Designing a minibinder against HPr kinase/phosphorylase

The target is HPr kinase/phosphorylase from Brevundimonas: MAAVHATVAARSAPFGWGGVALIGKPGCGKSDLLLRLLDAGWRLVADDYAEIFLSAGRLYAQAPPAVAGRMEVRGLGIVPRSPLPLARLVLAVTCDQGSPERLPEPERLSLSGGSLPLIRLSPLEASAPARVAAAFDRFRSGMD

The starting binder is: SLERTKKELKSAKNLLKRIEKIIKKITDKEDKKGYKAWRKKVKKEIKEYEKKVKKLEKKKKKKK

Computed backbone of the complex, before any changes:
């Protein structure tokens, strides 16, 4: 199982826990977006690095074993609830400052042998958590 | 194909084992409820894969 440089947050979905992978370079605002998602009721799965694996055509994420279950998140302090041990990924978000694409063609990200719907946004915009939630609602059934 | 379906069945069974371990360890009632619901769906998928494997094995057996 390979670790991927991604932060994963989860929300309830028809199948169980649906996850969003936040991807971006250091300093892109990924941690700030994560904190705002957690404040809005999302659950942490993995911070900074996630183990992502393919099973029956679906991607799943968990924290690396060395940090699994940790309540303290770098740059965020102690999170309000224990991280969830597993989520099925349904969306990827590329976190890029200063160059958000508003209405891209439907994009997909290839990841760990599978693929995910992809959206691009600036994490520091006030609307970023709402955009993540809207995209998640679109894809949370797991159907592409 | 029969081989792909067998591989997917094995993957679903491994996922079920992961979820069962989570359910055993998890103490938060809402979190556990979510994983129990997920377990139910995976069990259903496993049954569907098993049916498909049986059908494909019958087809292979009848061809010469």

Nothing here was measured in a laboratory: all structures and effects on binding are computed predictions.

What happens when the starting binder, the first template, takes S11F, L15V and R18E in helix 1 and D28P in the loop?

Result: The combination is predicted to be very harmful. In the template, binder Ser11 makes a backbone hydrogen bond to target Ser55, and binder Leu15 rests against target Tyr60. Binder Arg18 lies on target Phe53 and hydrogen-bonds to Gln62, while binder Asp28 pairs with target Arg81. The mutant cannot be placed reliably, and no single substitution can be blamed.

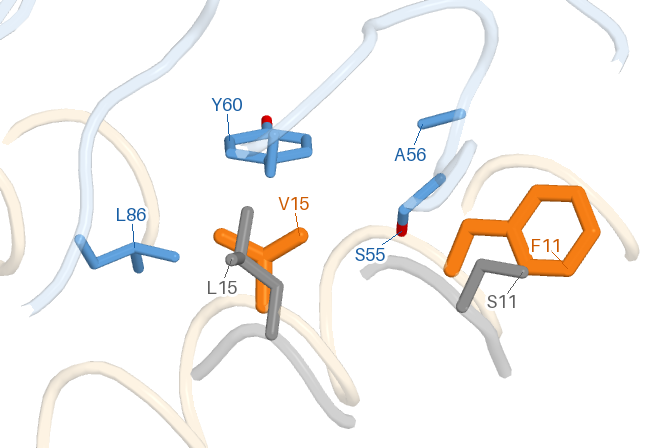
S11F and L15V are shown near target Ser55 and Tyr60, with old side chains gray, new ones orange and target residues blue. Only one of the repeated predictions is pictured each time, with dashes for its possible hydrogen bonds; a bond that most other predictions lack is treated as absent in the text.

How does the template respond to L15Y and R18S in helix 1, with G34S and Y35K in helix 2?

Result: These are predicted to be very harmful, leaving no dependable binding arrangement. Besides altering binder Leu15 and Arg18, they remove Tyr35, which packs against target Trp17, Pro85 and Leu86 and hydrogen-bonds to the Leu86 backbone. A charged lysine probably suits that nonpolar patch poorly, though its effect is not isolated.

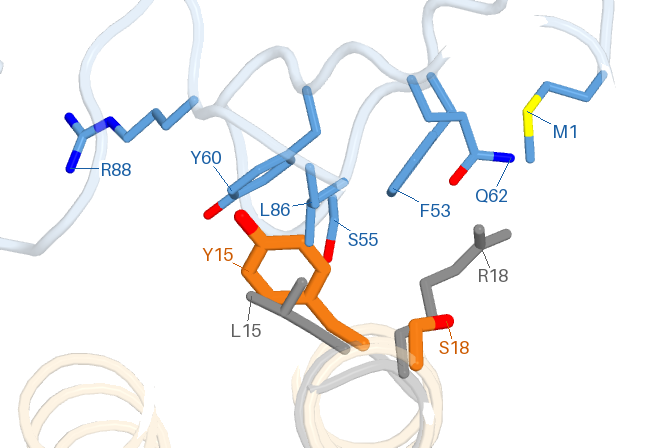
L15Y and R18S are overlaid on the template's pose near target Phe53, Tyr60 and Gln62.

What does I22T do in helix 1?

Result: It is predicted to be harmful. Binder Ile22 packs against target Pro85 and Leu86, whereas threonine keeps only Pro85. The smaller, more polar side chain seems to cover this hydrophobic loop less well.

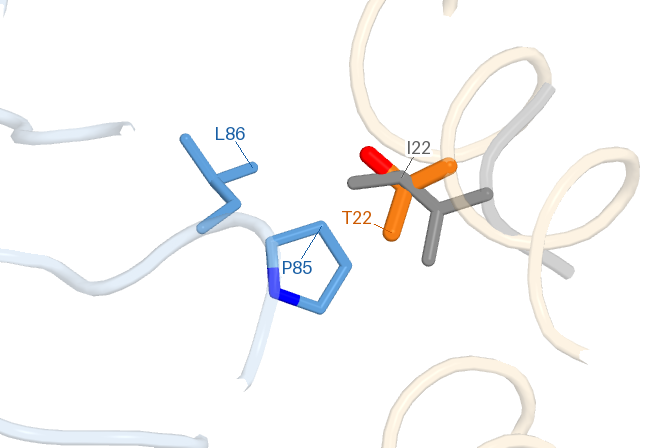
I22T is shown beside target Pro85 and Leu86.

What follows from D28N in the loop, plus Y35D and K41L in helix 2?

Result: A very harmful effect is predicted, with no trustworthy placement on the target. The binder gives up the Asp28 charge, the Tyr35 ring and Lys41, which lies against target Phe15 and hydrogen-bonds to the Pro14 backbone. Burying aspartate where the ring sits would probably be costly, but all three substitutions may contribute.

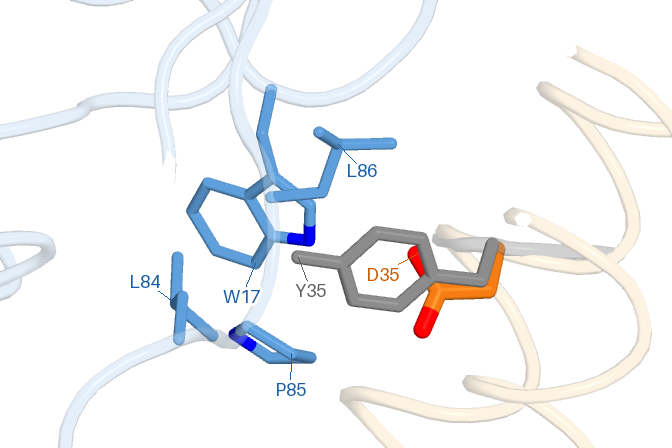
Y35D is overlaid on the template's pose near target Trp17, Pro85 and Leu86.

How does Y49E, farther along helix 2, fare?

Result: The substitution is predicted to be harmless, with no real gain, so it is not kept. Binder Tyr49 only grazes target Ala56, and glutamate makes no lasting contact. There appears to be little to lose here.

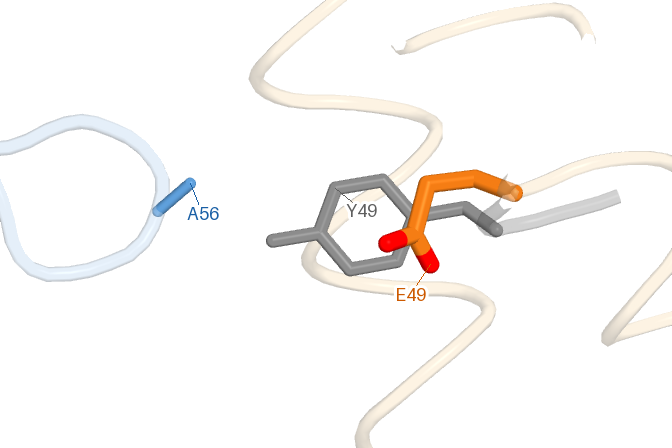
Y49E is shown near target Ala56.

What comes of E8D and R18K in helix 1, D28S in the loop and G34E in helix 2?

Result: Together they are predicted to be helpful, and this mutant becomes the template. Binder Asp8 settles against target Ala56, which Glu8 only brushes. Binder Lys18 preserves arginine's contacts with target Phe53 and Gln62 and adds Leu86; lysine offers both a hydrocarbon stem for packing and a hydrogen-bonding tip.

Binder Ser28 loses the salt bridge to target Arg81, but binder Glu30 forms one instead. Binder Glu34 just reaches target Trp17, while binder Asp31 and Lys41 stop packing against target Leu84 and Phe15, respectively. The credit belongs to the set as a whole.

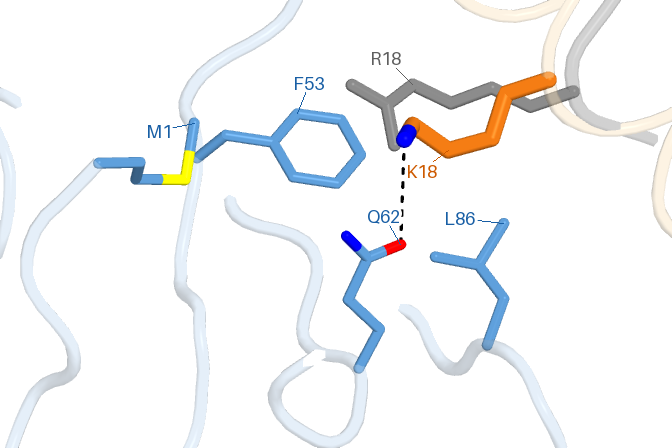
R18K is shown among target Phe53, Gln62 and Leu86.

What is the effect of I22V on this template?

Result: Valine is predicted to be harmful. Like threonine, it retains target Pro85 and loses Leu86. Binder Lys18 also parts from target Gln62 and Leu86, and binder Glu30 from target Arg81. Since valine is nonpolar, short reach explains both mutants at position 22 better than polarity does.

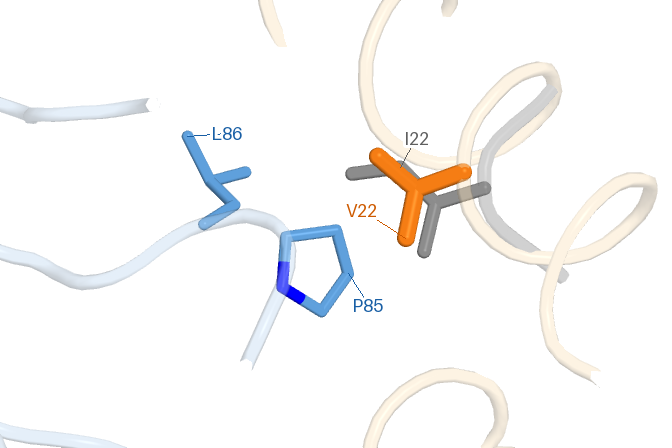
I22V is shown next to target Pro85 and Leu86.

What about I22L at the same position?

Result: Leucine is predicted to be harmless, about equal to isoleucine, which stays in the template. It touches both target Pro85 and Leu86, supporting the idea that spanning the pair matters more than where the side chain branches.

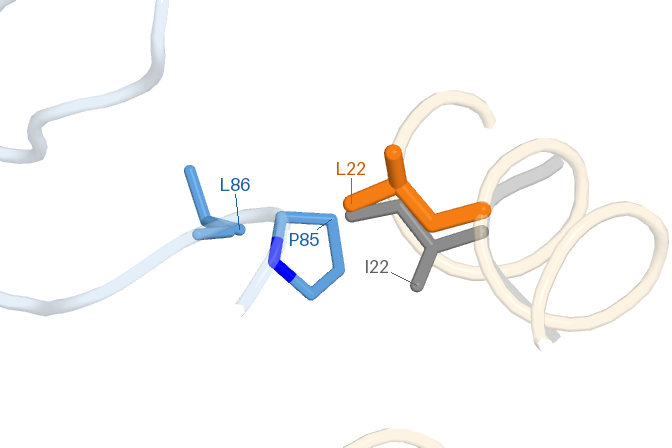
I22L is shown with target Pro85 and Leu86.

How do R4E and L15A in helix 1 combine with E45R in helix 2?

Result: They are predicted to be very harmful, and the mutant's position on the target is uncertain. Binder Arg4 has no stable contact to lose, but Leu15 now lies against target Phe53 and Tyr60, and binder Glu45 forms a salt bridge with target Arg58. Alanine could leave a gap beside the rings, and the new arginine could repel Arg58.

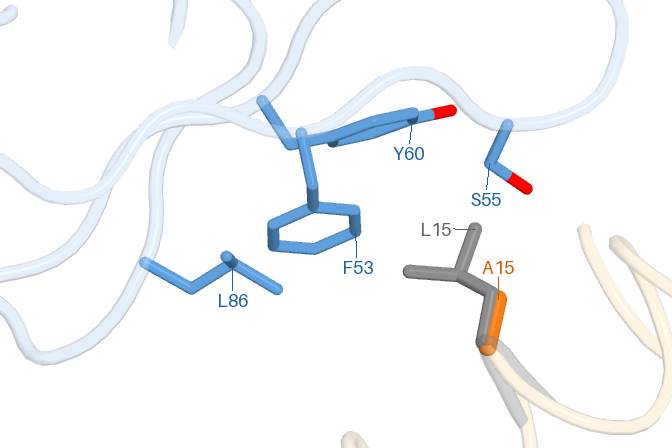
L15A is overlaid on the template's pose near target Phe53 and Tyr60.

What happens with D8H in helix 1 and D31A, E34R and Y49K in helix 2?

Result: The set is predicted to be neutral, and the template stands. Binder His8 still meets target Ala56, Lys49 of the binder has no steady partner, and its Ala31 forfeits the salt bridge to target Arg43. Binder Glu30 switches from target Arg81 to Arg43. Binder Arg34 gains packing with target Ser12, Gly16 and Trp17, as does binder Trp38 with target Phe15 and Gly16. Binder Lys18 and Lys41, however, lose target Leu86 and Pro14, respectively. Gains and losses plausibly cancel.

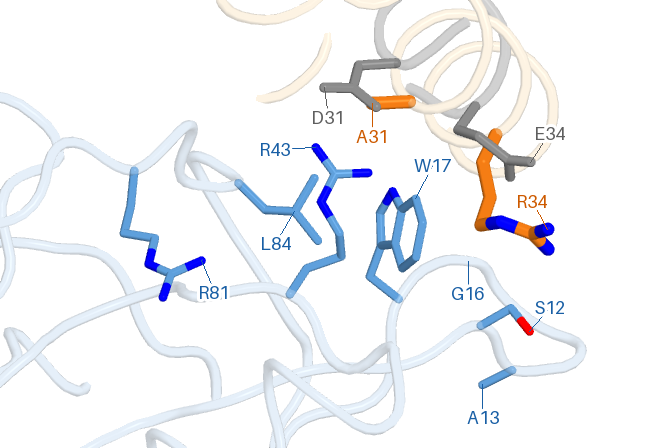
E34R and D31A are shown near target Ser12, Trp17, Arg43 and Arg81.

What do R4A, K18D and I19L, all in helix 1, do?

Result: Their joint effect is predicted to be very harmful. Binder position 4 still lacks a steady contact, and position 19 still skims target Leu86. The visible difference is at binder position 18, where aspartate merely grazes target Phe53, losing lysine's packing and its hydrogen bond to target Gln62. The short acidic side chain is the likeliest cause, although it is not tested alone.

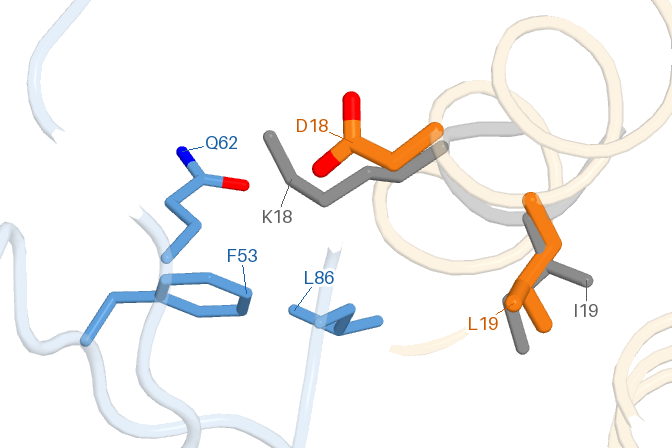
K18D and I19L are shown near target Phe53, Gln62 and Leu86.

How does L15M in helix 1 compare with the template?

Result: Methionine is predicted to be harmless but no better, so leucine remains. Either packs against target Phe53 and Tyr60, suggesting that these rings accept a nonpolar chain of roughly this size. Nearby, binder Ser11 trades its backbone hydrogen bond to target Ser55 for contact with Ala56.

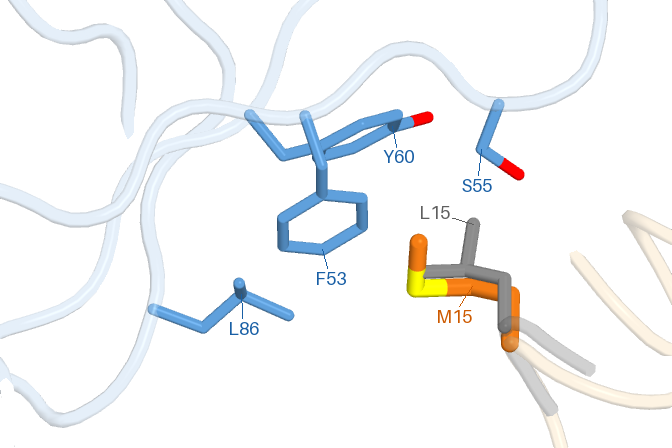
L15M is shown beside target Phe53 and Tyr60.

What follows from D8M in helix 1, with Y35F and K41M in helix 2?

Result: The trio is predicted to be harmful. Binder Met8 keeps contact with target Ala56. Binder Phe35 retains tyrosine's packing and adds target Leu84, but lacks the hydroxyl to bond with the Leu86 backbone. Binder Met41 exchanges the hydrogen bond to target Pro14 for packing against Phe15, and binder Glu30 separates from target Arg81. The lost polar contacts may outweigh the added packing.

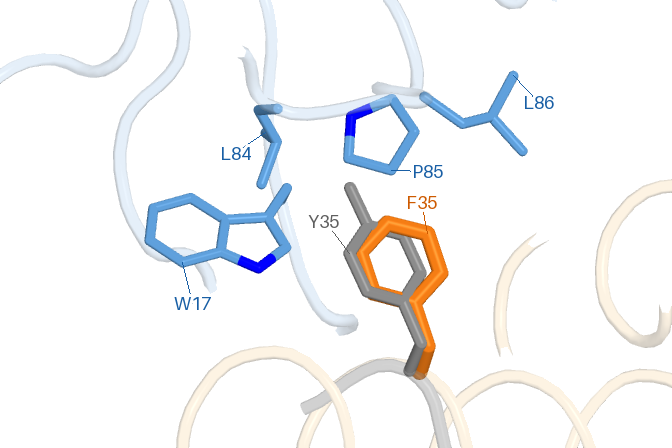
Y35F is shown among target Trp17, Leu84, Pro85 and Leu86.

How does a mutant with L15E and K18R in helix 1 and D31L and Y35H in helix 2 fare?

Result: These substitutions are predicted to be very harmful, and no reliable complex emerges. Binder Glu15 would bring a charge against target Phe53 and Tyr60, binder Leu31 cannot pair with target Arg43, and binder His35 is smaller and more polar than tyrosine. Arginine at 18 seems less suspect, since the starting binder accommodates it.

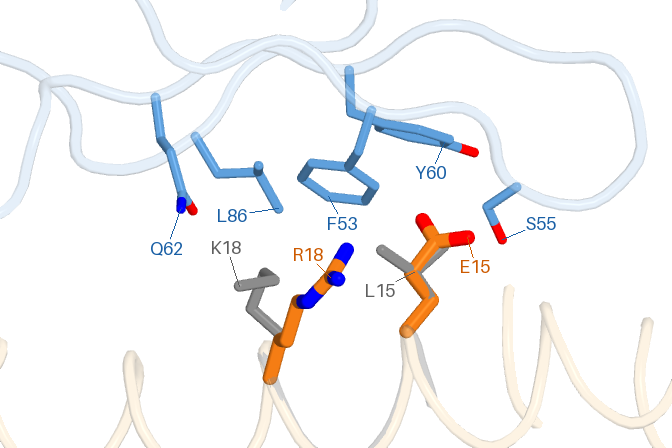
K18R and L15E are overlaid on the template's pose near target Phe53, Tyr60 and Gln62.

What does W38M do in helix 2?

Result: It is predicted to be helpful and joins the template. Binder Trp38 packs against target Tyr60, Leu86, Ala87 and Arg88, whereas methionine only brushes these and Phe15, Gly16 and Trp17. Binder Glu34 gains a hydrogen bond to target Ser12 and packing with Gly16, and binder Leu15 reaches target Ser55, although binder Lys41 loses its bond to target Pro14. Methionine's own contacts do not explain the gain; perhaps its slimmer, flexible chain lets its neighbors settle closer.

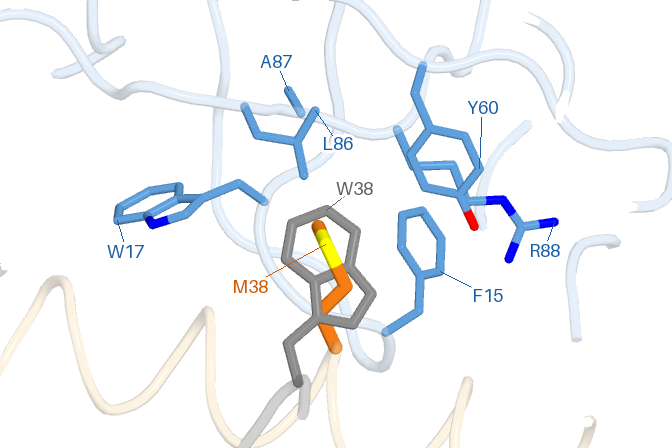
W38M is shown among target Phe15, Trp17, Tyr60 and Leu86.

What comes of A12L in helix 1, with V42T and E45D in helix 2?

Result: The three are predicted to be helpful and are carried forward. Binder Ala12 hardly reaches target Ser55, while the larger leucine packs against Ala56. Binder Thr42 gives up valine's faint contact with target Tyr60, and binder Asp45 preserves the salt bridge to target Arg58. Target Ser55 gains a hydrogen bond from binder Ser11 but loses packing with binder Leu15, and binder Lys41 approaches the like charge of target Arg58. The new packing may help, but no substitution is isolated.

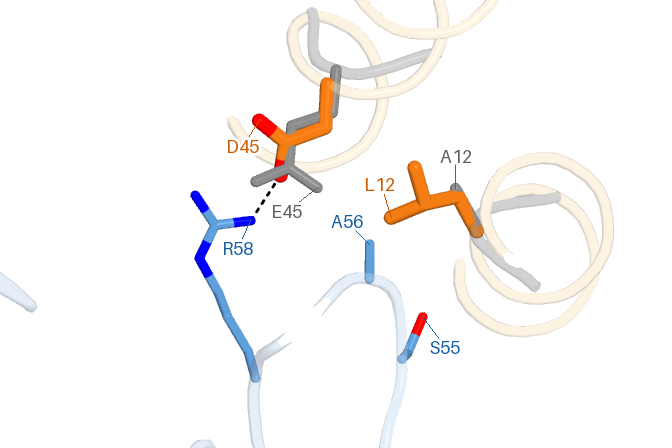
E45D and A12L are shown near target Ser55, Ala56 and Arg58.

This last mutant is the best design overall, with a confidently modelled interface and a large predicted improvement over the start: SLERTKKDLKSLKNLLKKIEKIIKKITSKEDKKEYKAMRKKTKKDIKEYEKKVKKLEKKKKKKK

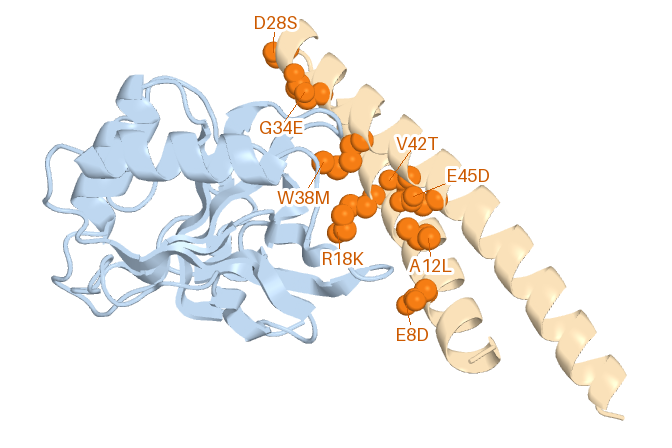
The final complex shows the target in pale blue and the binder in pale orange, with side chains that differ from the start as orange spheres.

For this target, the predictions favor a nonpolar center: leucine or methionine at binder position 15 against target Phe53 and Tyr60, and isoleucine or leucine at 22 across target Pro85 and Leu86. Two binder positions combine packing with hydrogen bonding: a long basic side chain at 18 meets target Phe53 and Gln62, and tyrosine at 35 meets target Trp17, Pro85 and Leu86, though both preferences rest on combined substitutions. Methionine is favored over tryptophan at 38.

Around this center, the best prediction has binder Asp8 and Leu12 against target Ala56, binder Ser11 and Glu34 hydrogen-bonded to target Ser55 and Ser12, and acids at binder positions 30, 31 and 45 facing target Arg81, Arg43 and Arg58. The predictions argue against shortening position 22 and, less directly, against small or charged residues at 15, acids at 18, replacing Tyr35, or a positive charge at 45.